The starting design is an 87-residue minibinder that lays two helices against its target, a DUF2267 domain-containing protein from Campylobacterales.

Target: MPFPIEYATATQDFYNFMDDVKHKADFHSFHVTYTMVQGVFQTFRSRVTVDEALKFANCLPVALRALFVKDWDVNQVQKEFESFEIMNEDVKSLRSDHNFSRDNAIEIVSSVLLNHVEQVYFSKMMDNMSDEIKLFWNYKSPNI

Starting design: NKEERAKAAFEAFMDRVAIILDEAGLKGAYEALDKYGNKLLEAFKTAKNKEELVRKALELIEKANKEAGFPEEVMEKLKEAARSLAQ

Predicted structure:
């Protein structure tokens, strides 16, 4: 009985992603890194519809998808996209447990994430998203 | 290699520190310890024995405490984590 390959490699893919974020953020702790990534995901999903968030999450490696949806209250009041300064401040303070962060957390996580998704599938999803969503993830269409 | 093992041990210790602070609701105080991270990493690489490593870790925890003002119960947990480096 074959398992889908994404589940067979899920733990390693998750640690590879977190190690890349840890190095880019100049952190010395996996726990600190994990908490910052969680904050970035929460900051993003609080500013999009459930449909947009689920379409985005479908493109994530499976363990990151699990983190993306963790502790989600789908009835929370949707925020607007704001400046990176304001949104990065939200990453630091979105929940009482998310004081671990850099001033440019969103930029760090987005730059790493683009190297950890299947490019064709991710591009098809992102090409149909709003300009604010594209900007949040620093997404540039590879063809046009 | 020896340097990679020292870095892994250092990062495991910093993880314990981060978890202690998180459980205490003091994540904002992590920066006070993190700023000494490179000095502590150097101690992991170069300490002559585990007792020297513990002493250096305790010294850095005390310096961070002067900046952050950790509650006494948090200080005891941080010191216990440092002392366990000799185990």

On binder helix 1, Phe10 and Met14 pack against target His28, Glu11 pairs with target Lys22, and Asp15, Ala18, Ile19 and Asp22 gather around target His31. On helix 2, Lys27, Tyr30 and Asp34 face the target loop spanning His98 to Arg102. All structures and binding outcomes here are computed, and none has been tested experimentally. Each variant is compared with the parent, the best design so far, and substitutions always refer to the binder.

Asn38 to Asp is predicted to weaken binding. Both side chains only graze target His28, so the contacts do not explain the drop, though the added negative charge may be unwelcome here.

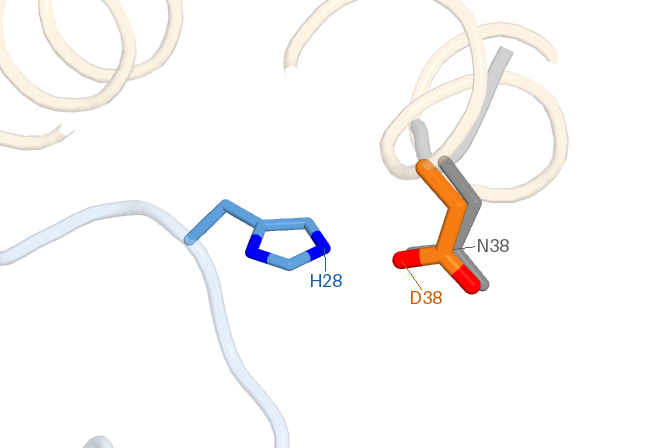
Asn38 to Asp beside target His28, with the old side chain gray, the new one orange and target residues blue. In every panel, a dashed line is a polar contact in that particular model; the text follows the consensus of the predictions, so the two can differ.

Asp34 to Gln with Gly37 to Lys gives much lower predicted affinity, and the variant has no reliable binding pose. Gln cannot reproduce the salt bridge from Asp34 to target Arg102, while Lys adds bulk where Gly37 skims target His28. Either could be responsible.

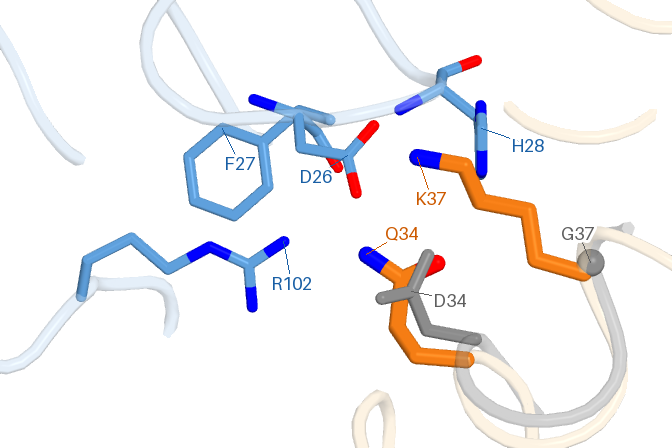
Asp34 to Gln and Gly37 to Lys, overlaid on the parent's pose, with target Asp26, Phe27, His28 and Arg102.

With Phe10 to Tyr and Tyr30 to Asp, the design is expected to be a far weaker binder, and its placement becomes uncertain. Phe10 rests on target His28, and Tyr30 on target Val32 and Phe100. A short carboxylate seems a poor cover for that hydrophobic pair, but the new hydroxyl at position 10 may also contribute.

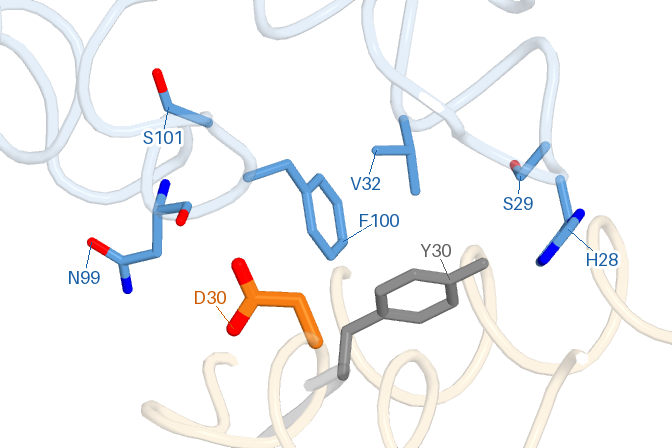
Tyr30 to Asp, overlaid on the parent's pose, near target His28, Val32 and Phe100.

Ile19 to Thr underperforms badly in silico, leaving no dependable pose. Ile19 packs against target His31, and the smaller, more polar Thr probably offers that ring too little nonpolar surface.

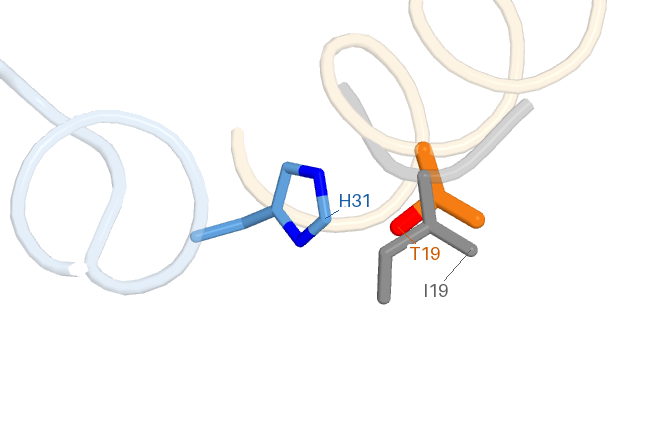
Ile19 to Thr beside target His31.

Asp22 to Arg is predicted to weaken binding sharply, with no clear docking arrangement. Asp22 hydrogen-bonds to target His31 and lies against both it and target Phe100. Arg replaces a compact hydrogen-bond acceptor with a long, positive donor, a likely mismatch for this spot.

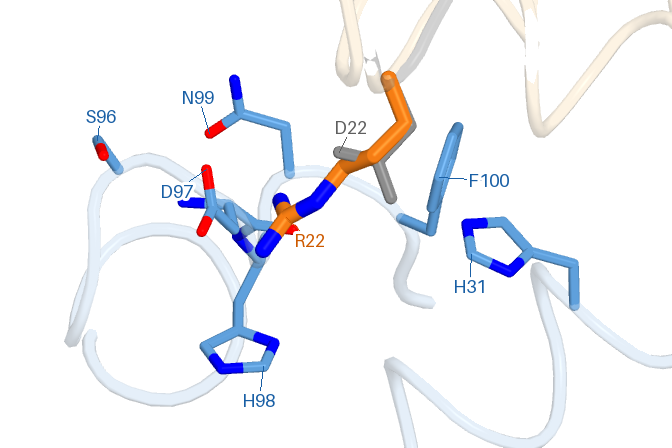
Asp22 to Arg, overlaid on the parent's pose, near target His31, Asp97 and Phe100.

Phe10 to Ser makes for a much weaker predicted binder that cannot be placed with confidence. Ser is too small to replace the ring lying on target His28, which suggests that this packing matters.

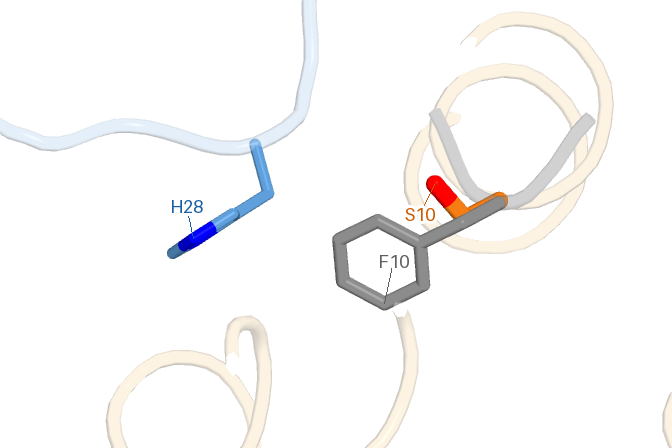
Phe10 to Ser beside target His28.

For Asp22 to Asn with Tyr30 to Glu, predicted affinity is far lower and the pose is unresolved. Asn keeps the size of Asp but loses its charge at target His31, and Glu puts a charge where a ring covered target Val32 and Phe100. The two effects cannot be separated.

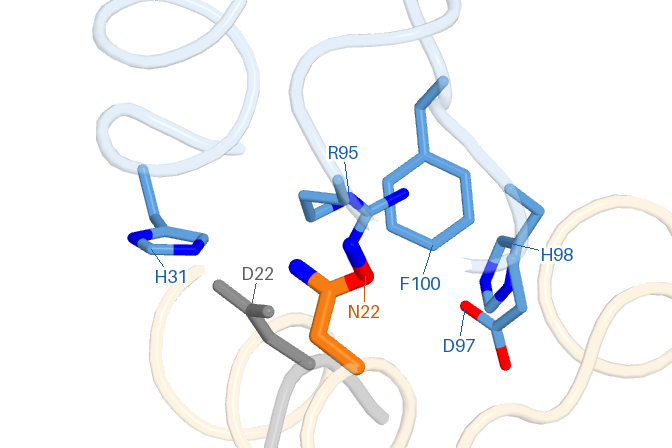
Asp22 to Asn among target His31, Arg95, Asp97, His98 and Phe100.

The pairing of Asp15 to Tyr and Asp22 to His strongly underperforms in silico, again without a trustworthy pose. Asp15 hydrogen-bonds to target Ser29 and to the backbone of target Phe30 and His31, a role well suited to a small carboxylate. Rings at both positions plausibly disrupt the polar contacts around target His31, though neither can be singled out.

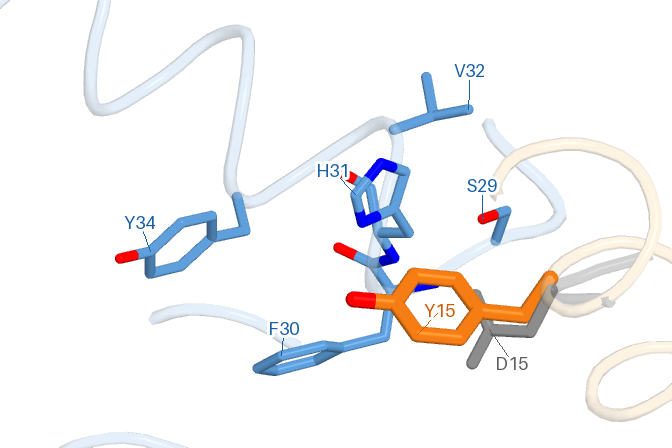
Asp15 to Tyr, overlaid on the parent's pose, near target Ser29, Phe30 and His31.

Ala18 to Thr is expected to bind much more weakly, and no convincing pose emerges. The methyl of Ala18 sits against target His31 and Phe100, where a branched side chain may not fit.

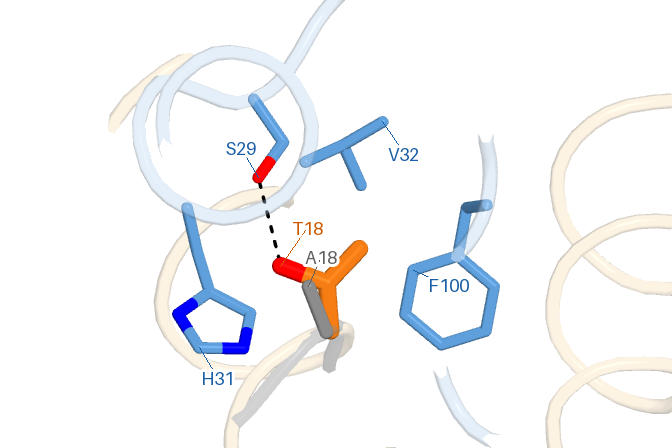
Ala18 to Thr among target Ser29, His31, Val32 and Phe100.

Ala29 to Lys is predicted to strengthen binding, and this variant becomes the parent. Neither residue makes a persistent contact with the target. Elsewhere, binder Lys27 gains a salt bridge to target Asp97, and Ala18 eases away from target His31. The benefit is presumably indirect, and the contacts do not show how it arises.

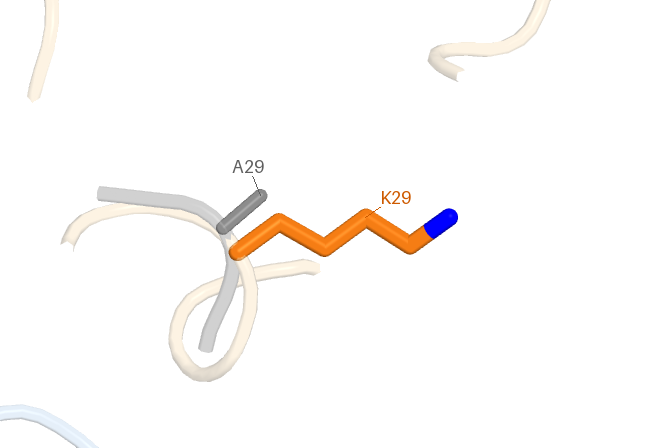
Ala29 to Lys, with no target residue close enough to be drawn.

Lys7 to Glu with Glu11 to Lys lowers predicted affinity steeply and leaves the pose in doubt. Lys7 only brushes target His23, whereas Glu11 forms a salt bridge with target Lys22. Turning that pair into like charges is a plausible cause, although neither substitution is tried alone.

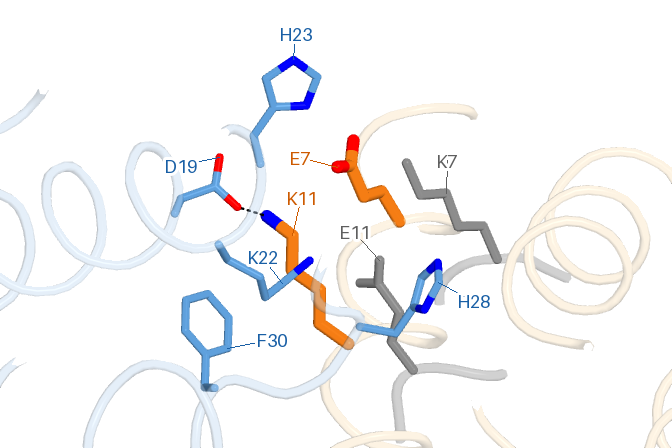
Glu11 to Lys and Lys7 to Glu near target Asp19, Lys22 and His23.

Ala18 to Leu is expected to be a far weaker binder, with no settled pose. In this parent, Ala18 lightly touches target Ser29, His31, Val32 and Phe100. Taken with the Thr result, this suggests a space too tight for a larger side chain, polar or not.

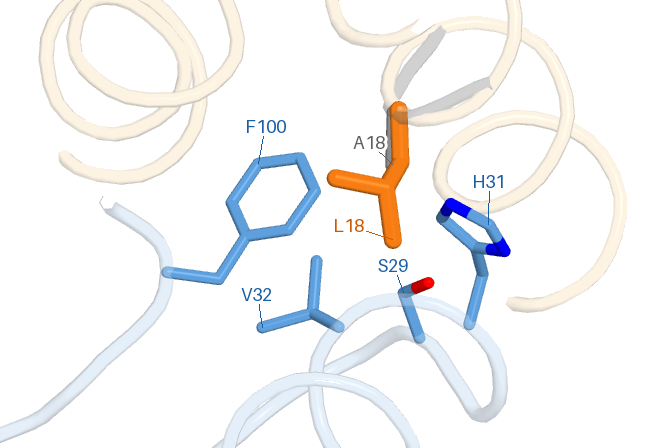
Ala18 to Leu, overlaid on the parent's pose, among target Ser29, His31, Val32 and Phe100.

Tyr30 to Phe underperforms the parent by a wide margin in silico. The ring still packs on target Val32 and Phe100. Binder Glu31 gains a salt bridge to target Arg102, while binder Lys27 loses its bridge to target Asp97. That exchange may matter, but it hardly explains so large an effect from removing a hydroxyl.

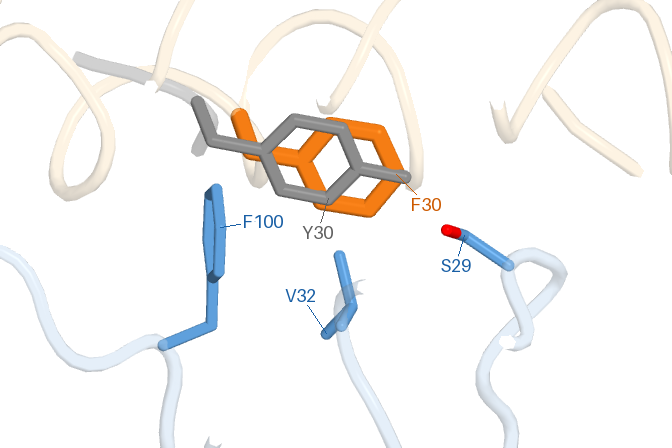
Tyr30 to Phe near target Ser29, Val32 and Phe100.

Lys27 to Arg with Tyr30 to Phe has lower predicted affinity than the parent. Binder Phe30 keeps the ring's contacts. Like Lys, Arg27 lies along target His98, Asn99 and Phe100, and it adds a hydrogen bond to Asn99. However, it lacks the bridge to target Asp97 and approaches the positive target Arg95. Those costs may outweigh both the new bond and the relief of a like-charge approach between binder Asp22 and target Asp97.

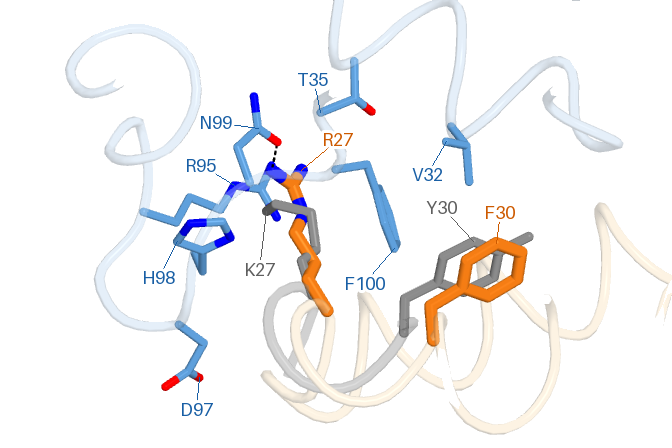
Lys27 to Arg and Tyr30 to Phe near target Val32, Arg95, Asp97, Asn99 and Phe100.

Asp34 to Ala is predicted to weaken binding greatly and yields no reliable pose. Ala removes the carboxylate that pairs with target Arg102. As with the earlier Gln variant, the loss of that salt bridge is a likely factor, and this time no second substitution clouds the result.

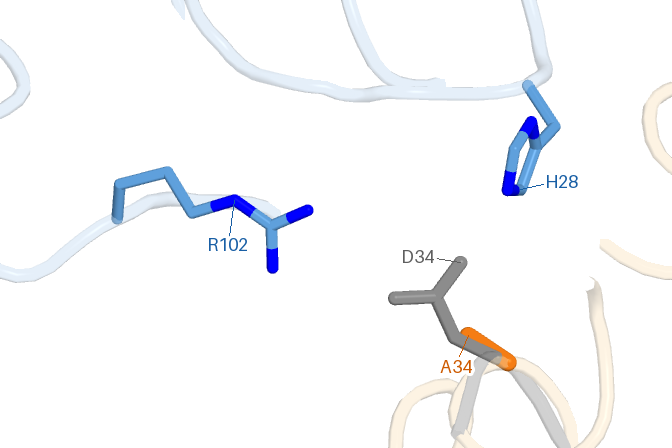
Asp34 to Ala, overlaid on the parent's pose, with target His28 and Arg102.

Lys27 to Phe with Tyr30 to Phe outperforms the parent in silico, and both substitutions are kept. Binder Phe27 gives up target Asp97 and His98, retains Asn99 and Phe100, and reaches His31, Val32 and Thr35. Binder Phe30 stays on target Val32 and Phe100. Binder Glu31 and Asp34 now also pack on target Phe100, while binder Asp22 leaves it and gains a salt bridge to target Arg95. Since Tyr30 to Phe alone is strongly unfavorable in the predictions, the ring at position 27 makes the difference, probably by extending the nonpolar cluster. Whether it would also work beside Tyr30 is untested.

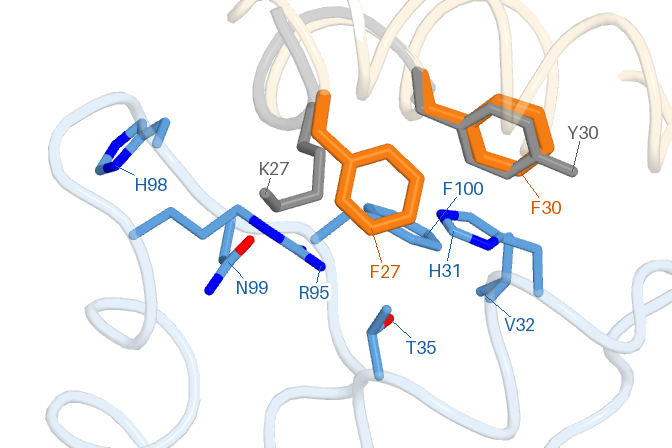
Lys27 to Phe and Tyr30 to Phe near target His31, Val32, Thr35, Asn99 and Phe100.

The best design overall carries Lys27 to Phe, Ala29 to Lys and Tyr30 to Phe. It is expected to be a much stronger binder than the start, with a confidently modelled interface.

Final design: NKEERAKAAFEAFMDRVAIILDEAGLFGKFEALDKYGNKLLEAFKTAKNKEELVRKALELIEKANKEAGFPEEVMEKLKEAARSLAQ

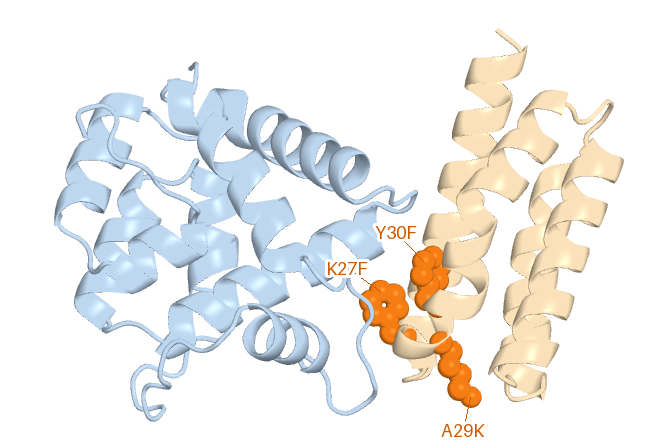
The final complex, with the target pale blue, the binder pale orange and the changed side chains as orange spheres.

The predictions favor a binder with Phe10 and Met14 against target His28, Ile19 against target His31, and rings at positions 27 and 30 over target Val32 and Phe100. Around these, they favor acids: Glu11 for target Lys22, Asp15 for target Ser29 and the adjoining backbone, Asp22 for target His31 and Arg95, and Asp34 for target Arg102. Neutral Asn38, which ends up hydrogen-bonded to target Asp26 and His28, is preferred to Asp, and Lys29 appears to help indirectly. They disfavor enlarging Ala18, placing small polar residues at positions 10 or 19, removing the interface acids, and using Phe30 while position 27 remains positively charged.